# Antibody Fv variants against the C1q domain of human C1q subunit A

The starting design is an antibody Fv modelled against a surface made mostly of loops on the C1q domain of human complement C1q subcomponent subunit A. All structures and outcomes here come from computational prediction, and none from an experiment.

Target: KDQPRPAFSAIRRNPPMGGNVVIFDTVITNQEEPYQNHSGRFVCTVPGYYYFTFQVLSQWEICLSIVSSSRGQVRRSLGFCDTTNKGLFQVVSGGMVLQLQQGDQVWVEKDPKKGHIYQGSEADSVFSGFLIFPSA

Starting design: VH: EVQLVQSGAEVKKPGSSVKVSCKASGYTFDDTYISWVRQAPGQGLEWMGEISPTSGSTYYAQKFQGRVTITADESTSTAYMELSSLRSEDTAVYYCARSYSDDTVFLYWGQGTLVTVSS VL: NFMLTQPHSVSESPGKTVTISCTRSSGSIGRDGVQWYQQRPGSAPTTVIYRDKKRPSGVPDRFSGSIDSSSNSASLTISGLKTEDEADYYCQSFDGSNYGYVFGGGTKLTVL

Structure prediction before any mutation:
Amino acid sequence: KDQPRPAFSAIRRNPPMGGNVVIFDTVITNQEEPYQNHSGRFVCTVPGYYYFTFQVLSQWEICLSIVSSSRGQVRRSLGFCDTTNKGLFQVVSGGMVLQLQQGDQVWVEKDPKKGHIYQGSEADSVFSGFLIFPSA
Amino acid sequence: EVQLVQSGAEVKKPGSSVKVSCKASGYTFDDTYISWVRQAPGQGLEWMGEISPTSGSTYYAQKFQGRVTITADESTSTAYMELSSLRSEDTAVYYCARSYSDDTVFLYWGQGTLVTVSS
Amino acid sequence: NFMLTQPHSVSESPGKTVTISCTRSSGSIGRDGVQWYQQRPGSAPTTVIYRDKKRPSGVPDRFSGSIDSSSNSASLTISGLKTEDEADYYCQSFDGSNYGYVFGGGTKLTVL
């Protein structure tokens, strides 16, 4: 008996401008289509434990958080930052395991005060997530 | 509708300073940057610097470092560019333009402010 | 730091196609994205192309942008030229290493 196995990876190639939700507009993998590339949000359909990770390129100050919402409550990691501000390429990475219920959402947010994300063709920024195992 | 409205033309003497304003409307100020770009008569576009109004962070072109000061007042949605120690070659139209922290295009421009520096 | 070089002027007849080049002096042309602005006399610049080839809302599809890695250049192509296309055109990119916006010198398009 096949069980749904949500998994995705998406990169930034031509994201919309503005807003603090970091949108990874270009899907590489989107098994069961949990990732909504137009809004930048993962939407949980299979309750369970999920791993999420991102790798985001920047040359200036950047702070990113993994954010989830459940029934109107928002939970946000403290922040994954690099504030060296020297024009050198850097990768900011974060990751967490989250227990999710149906309808819960997960996304990456930038701090607008430290929100420099590389936009260009030299390398990709990526957001990925997958179901580790479903809840009983 | 997004609009950037600049203060009016100015005539200045060499050695003085000028402060040009740029008032933004039609969007929230907090996720954008305001740049200043000038254009001398018959010449091309030259970037001077930009500000993040929410953080106060500023970035200046090396050519203008030490002479230009860019500020913003978030409560009035207004950015300012002040250029000191004016010379005749600073005669130009000064534009403000809007960008984002993660995008390097100027989609919206102010109408321009002519600053004339003459003895 | 790098420079963007454009021809000083180009001309072409109404209804025809013109291409304006923008050559980057060091580093890859596509590294930081290329924008194109149109400036009519007495007016502020307006964006006609961003991120190499995207058009903002309201810009006709006869405006197109492209990248040529082999010549390290970007191009703005305007097909079906109209007399209202007569303007100055600037390419622009971002210098991420030094935090600065770099403009080309501008190209005057004459529609004869």

Numbering is sequential along each chain, and residues with no heavy-chain or light-chain label belong to the target.

Heavy-chain Y100, D103, V105 and L107 in CDR-H3 gather around target M17, together with light-chain Y50. Heavy-chain D102 forms salt bridges with R12 and K110. Light-chain R31 pairs with E122, and light-chain R51 engages N14 and P15. Heavy-chain Y33 and light-chain Y99 both meet H116.

Each candidate is built on, and compared with, the best design so far, called the incumbent.

## 1. Heavy-chain T54S + light-chain Y99R

Heavy-chain T54 in CDR-H2 grazes K113, while light-chain Y99 in CDR-L3 lies against W60 and H116 and hydrogen-bonds to the histidine. The pair is predicted to be tolerated, and the incumbent stays.

Serine remains peripheral. Arginine keeps the W60 contact, but both it and heavy-chain Y33 lack contact with H116, which suggests that this histidine is a dispensable partner.

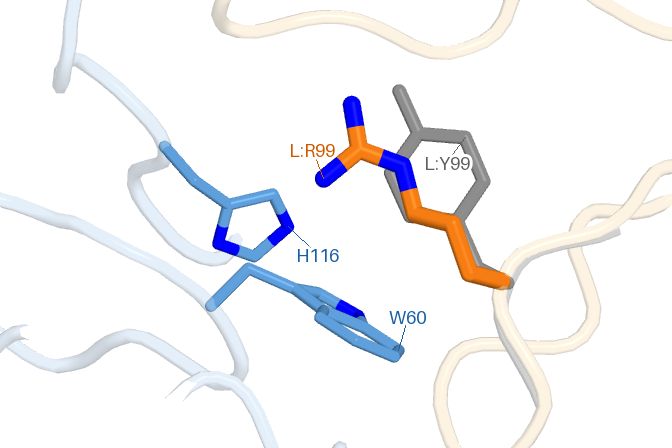
Light-chain Y99R is shown with the old side chain in gray, the new one in orange and target W60 and H116 in blue. In every panel, a dashed line is a polar contact in that particular model; the description keeps to bonds found in a majority of the models.

## 2. Heavy-chain T54S + heavy-chain L107P + light-chain Y99R

The same mutations are joined by a change to heavy-chain L107, which rests against M17. This candidate is also predicted to be tolerated and is not kept.

Proline only brushes M17, and the H116 contacts again disappear. The other side chains around the methionine may make up for the missing leucine.

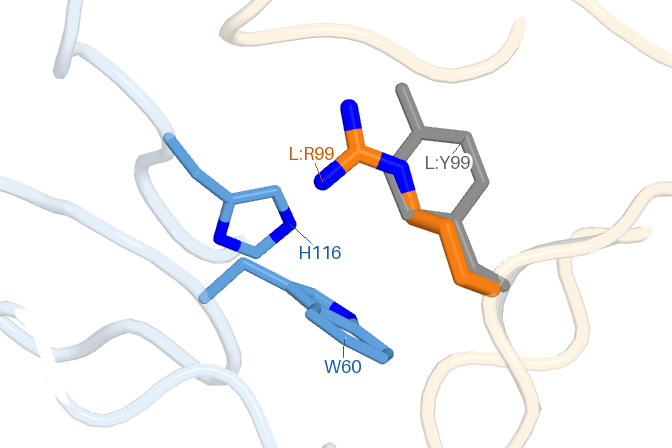
Light-chain Y99R appears beside target W60 and H116.

## 3. Heavy-chain S52N + light-chain K54Q + light-chain P56F

In CDR-L2, light-chain K54 leans on N14 and light-chain P56 has no stable target contact, nor does heavy-chain S52 in CDR-H2. The combination is predicted to be advantageous and becomes the incumbent.

Asparagine reaches the backbone of P112 with a hydrogen bond, and glutamine adds one to N14 while retaining the packing. Phenylalanine has no steady partner in this model. Amides both donate and accept hydrogen bonds, which plausibly suits these exposed loops, although no mutation is tested alone.

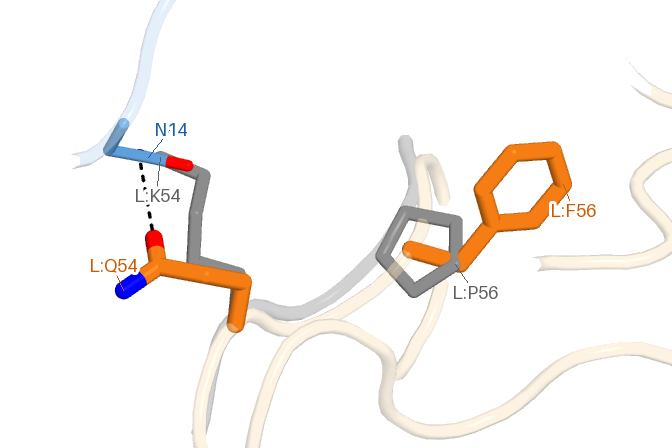
Light-chain K54Q + P56F are drawn with target N14.

## 4. Light-chain G30Y + light-chain Q54N

Light-chain G30 in CDR-L1 hydrogen-bonds to S121 through its backbone, and light-chain Q54 both bonds to and rests against N14. The changes are predicted to be tolerated, leaving the incumbent in place.

Tyrosine keeps a backbone bond and adds packing against S121. The shorter asparagine keeps the N14 bond but loses the packing, so a gain and a loss may cancel.

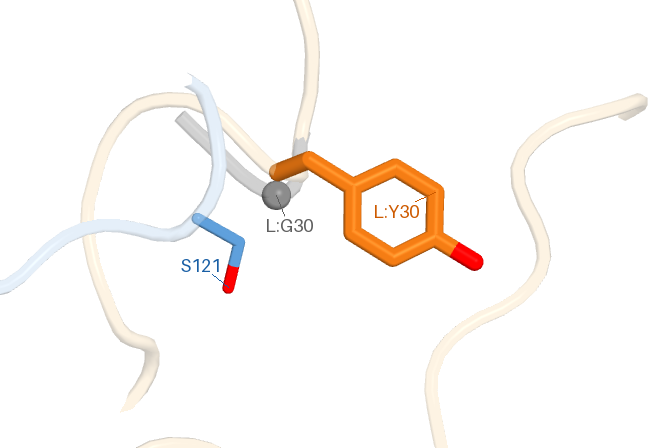
Light-chain G30Y is shown next to target S121.

## 5. Heavy-chain D103E + light-chain Y99R

In the incumbent, heavy-chain D103 contacts M17 and light-chain Y99 contacts W60. Replacing both is predicted to be slightly damaging, and the candidate is dropped.

Each new side chain keeps its predecessor's partner. Light-chain R51 loses Q119, but other contacts form, so the interface offers no clear explanation.

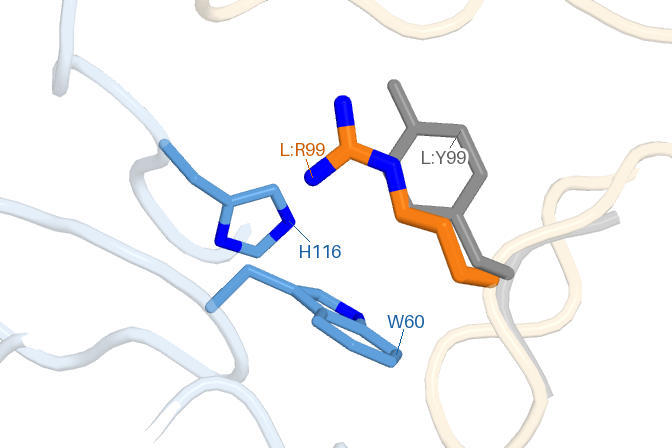
The close-up shows light-chain Y99R with target W60 and H116.

## 6. Heavy-chain Y59T + heavy-chain Y100W + light-chain S97L

Heavy-chain Y59 in CDR-H2 has no stable contact at this stage, heavy-chain Y100 covers M17 and G18, and light-chain S97 in CDR-L3 skirts Q59, W60, K86 and G87. Together the mutations are predicted to be damaging and are discarded.

Tryptophan covers the same residues, leucine stays marginal and threonine finds no partner. The larger side chains may fit less comfortably, but the contacts do not identify a cause.

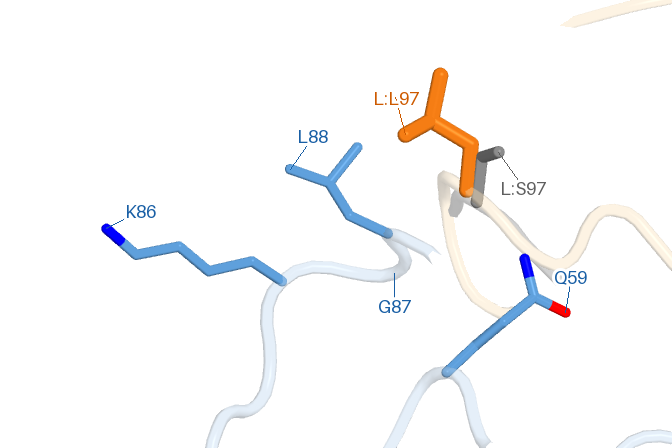
Light-chain S97L is drawn with target Q59, K86, G87 and L88.

## 7. Heavy-chain S57K + light-chain G30R

Heavy-chain S57 in CDR-H2 makes no lasting contact, and light-chain G30 offers only its backbone to S121. Predicted to be slightly advantageous, this candidate becomes the incumbent.

Arginine lies along E122 and forms a salt bridge with it, while lysine just reaches N85. Heavy-chain Y59 now meets W60 and hydrogen-bonds to N85. Positive charge beside the acidic E122 is a plausible contributor, as is the closer engagement of CDR-H2.

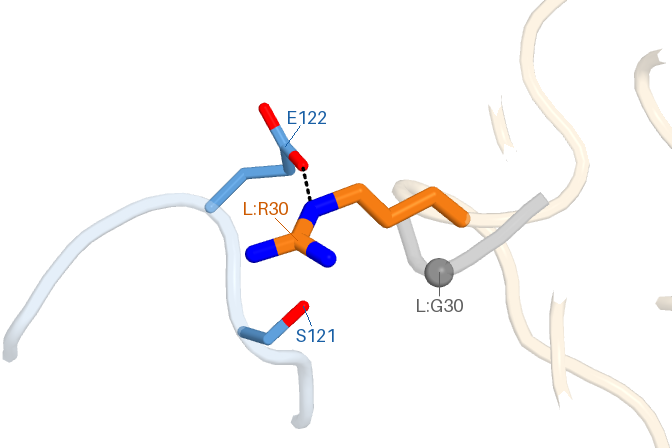
Light-chain G30R appears with target S121 and E122.

## 8. Heavy-chain T54A + light-chain N98I

Heavy-chain T54 now sits against K113, and light-chain N98 in CDR-L3 lies at the edge of W60. The pair is predicted to be slightly advantageous and is carried forward.

Alanine preserves the K113 contact, suggesting that a methyl group suffices, and isoleucine remains peripheral. Heavy-chain K57 and Y59 engage E61, the tyrosine leaving W60 and N85, while light-chain R30 loses its salt bridge. These mixed changes leave the small gain unexplained.

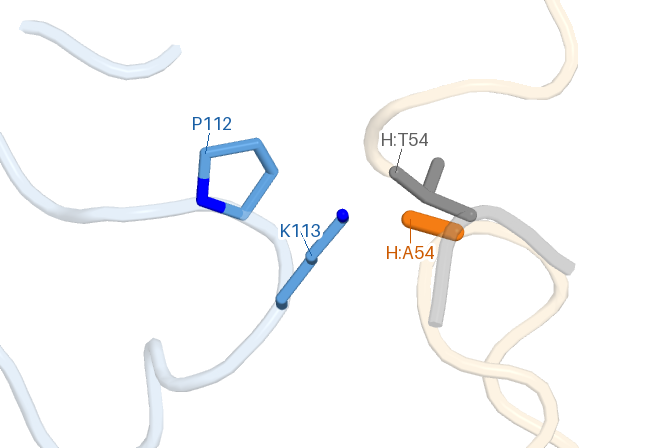
Heavy-chain T54A is shown beside target P112 and K113.

## 9. Heavy-chain F29S + light-chain G33N

Heavy-chain F29 in CDR-H1 has no consistent target partner, and light-chain G33 in CDR-L1 grazes Q119. These mutations are predicted to be tolerated, and the incumbent stands.

Serine hydrogen-bonds to the G19 backbone, and its neighbours gain contacts with G19, N20 and P112. CDR-H2 meanwhile gives up its bonds to P112 and E61, so one loop seems to gain at the other's expense.

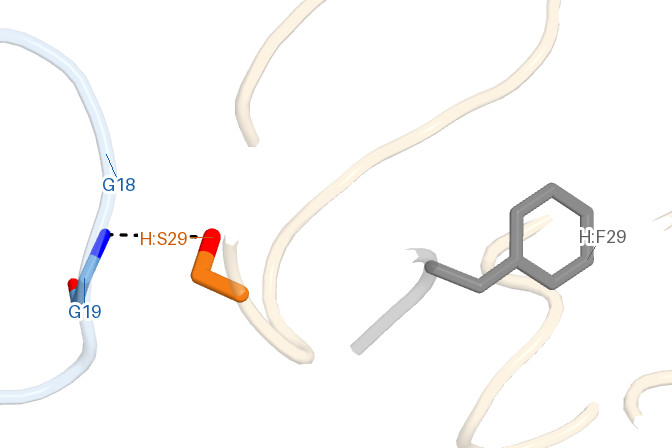
Heavy-chain F29S is shown with target G18 and G19, with the old binder superimposed on the new pose.

## 10. Heavy-chain Y33L + heavy-chain L107P

Heavy-chain Y33 in CDR-H1 rests against H116 and hydrogen-bonds to it, while heavy-chain L107 contacts M17. The result is predicted to be slightly advantageous, and both mutations enter the incumbent.

Leucine has no stable target contact, but proline stays against M17. Heavy-chain S101 gains a main-chain hydrogen bond with the I117 backbone, and heavy-chain Y59 returns from E61 to W60 and N85. The benefit may therefore be indirect, arising from how the loops settle. The same proline brings no net gain among the different mutations of candidate 2.

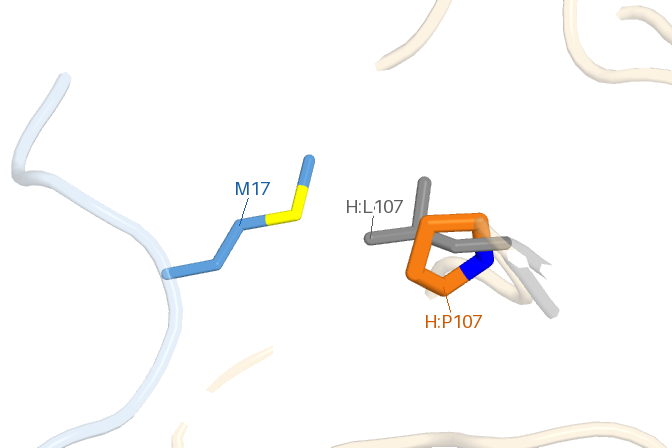
Heavy-chain L107P is drawn beside target M17.

## 11. Heavy-chain D102N + light-chain I98W

Heavy-chain D102 forms salt bridges with R12 and K110, bonds to the G18 backbone and touches I117. Light-chain I98 only brushes W60. The candidate is predicted to be tolerated and is not adopted.

Asparagine loses the salt bridges but keeps the G18 bond and lies against K110 and I117, while tryptophan stays marginal. Shape and hydrogen bonding may matter more here than charge, though new contacts elsewhere with N20 and H116 could mask a cost.

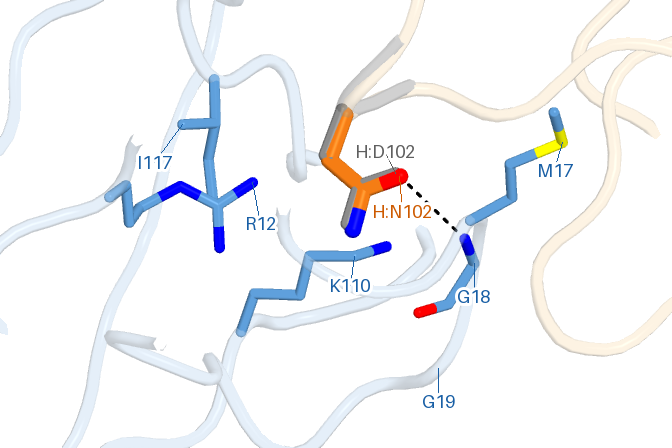
Heavy-chain D102N appears among target R12, M17, G18, G19, K110 and I117.

## 12. Light-chain R30H + light-chain Q54R

Light-chain R30 bonds to S121 through its backbone and lies along E122, and light-chain Q54 engages N14. The exchange is predicted to be tolerated, so the incumbent is unchanged.

Histidine retains a backbone bond to S121 without the E122 packing, and arginine reproduces the N14 contacts. As in candidate 4, both positions appear permissive while their hydrogen bonding survives.

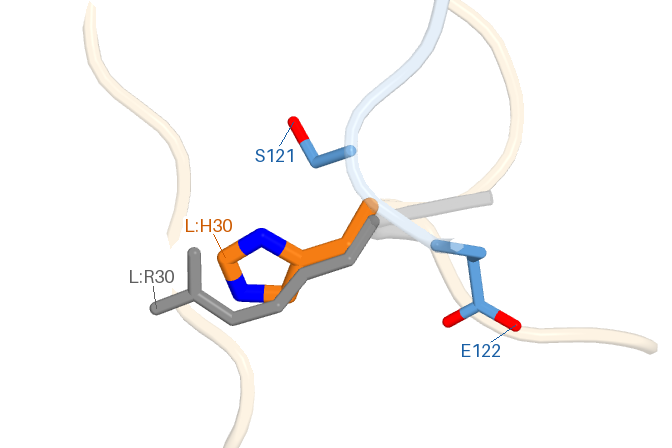
Light-chain R30H is shown with target S121 and E122.

## 13. Light-chain R51S + light-chain S97F

Light-chain R51 in CDR-L2 hydrogen-bonds to N14 and the P15 backbone and lies against P15 and Q119. Light-chain S97 is only loosely near Q59, W60, K86 and G87. This pair is predicted to be damaging and is set aside.

The new serine keeps just a glancing contact with Q119, while phenylalanine gains packing against F89. Losing the arginine's reach and hydrogen bonds is the likeliest cause. However, candidate 6 also enlarges light-chain S97, so bulk there may contribute.

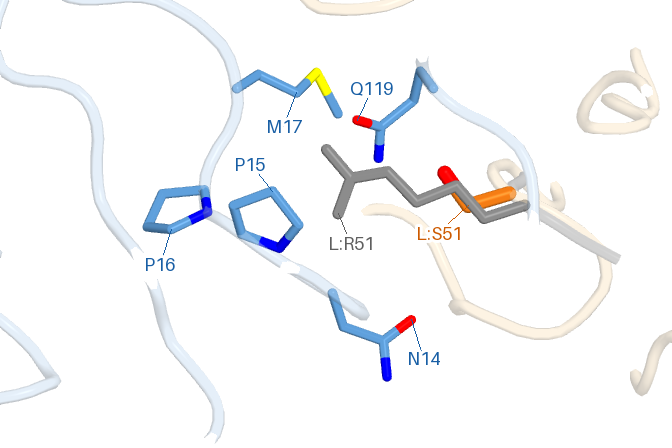
Light-chain R51S is drawn with target N14, P15, P16, M17 and Q119.

## 14. Heavy-chain D30V + heavy-chain Y59K

Heavy-chain D30 in CDR-H1 grazes P112, whereas heavy-chain Y59 rests against W60 and hydrogen-bonds to N85. The mutations are predicted to be slightly damaging, and the incumbent is retained.

Valine remains peripheral, and lysine scarcely reaches either of the tyrosine's partners. A new salt bridge between heavy-chain K57 and E61 apparently does not compensate for losing the aromatic ring and hydroxyl, although light-chain contacts shift too.

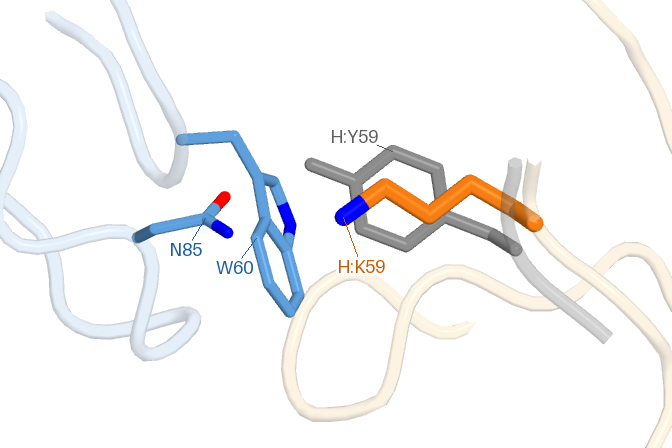
Heavy-chain Y59K appears beside target W60 and N85.

## The resulting design and what the predictions favor

Candidate 10 is the best design overall, with a large predicted advantage over the start. It carries heavy-chain Y33L + S52N + T54A + S57K + L107P and light-chain G30R + K54Q + P56F + N98I.

Final design: VH: EVQLVQSGAEVKKPGSSVKVSCKASGYTFDDTLISWVRQAPGQGLEWMGEINPASGKTYYAQKFQGRVTITADESTSTAYMELSSLRSEDTAVYYCARSYSDDTVFPYWGQGTLVTVSS VL: NFMLTQPHSVSESPGKTVTISCTRSSGSIRRDGVQWYQQRPGSAPTTVIYRDKQRFSGVPDRFSGSIDSSSNSASLTISGLKTEDEADYYCQSFDGSIYGYVFGGGTKLTVL

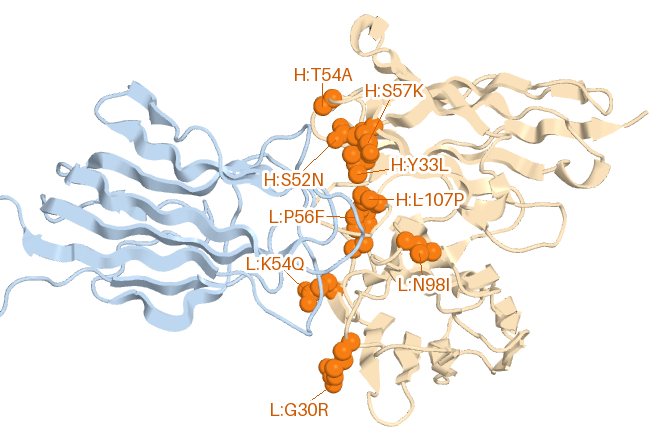
The whole final complex is shown with the target in pale blue, the binder in pale orange and the side chains that differ from the start as orange spheres.

In the confidently modelled final interface, aromatic and nonpolar side chains surround target M17: heavy-chain Y100, V105 and P107 and light-chain Y50 and F56. Heavy-chain S101 and D102 supply short polar groups that reach K110 and the target backbone, and the aspartate's charge appears negotiable.

Around this centre, the predictions favor a long hydrogen-bond donor at light-chain R51 for N14 and P15, and a ring with a hydroxyl at heavy-chain Y59 for W60 and N85. They also favor an amide at heavy-chain 52 for the P112 backbone, a small residue at heavy-chain 54 and a polar partner for N14 at light-chain 54. In CDR-L1, the favored arrangement combines backbone bonding to S121 with arginine near E122. Tyrosine contacts to H116 appear optional.

Because mutations are tested in groups, these preferences remain inferences. The predictions argue against shortening light-chain R51, replacing heavy-chain Y59 with threonine or lysine, and adding bulk at light-chain S97 or heavy-chain Y100. They favor keeping M17 covered while adding hydrogen bonds to the surrounding loops.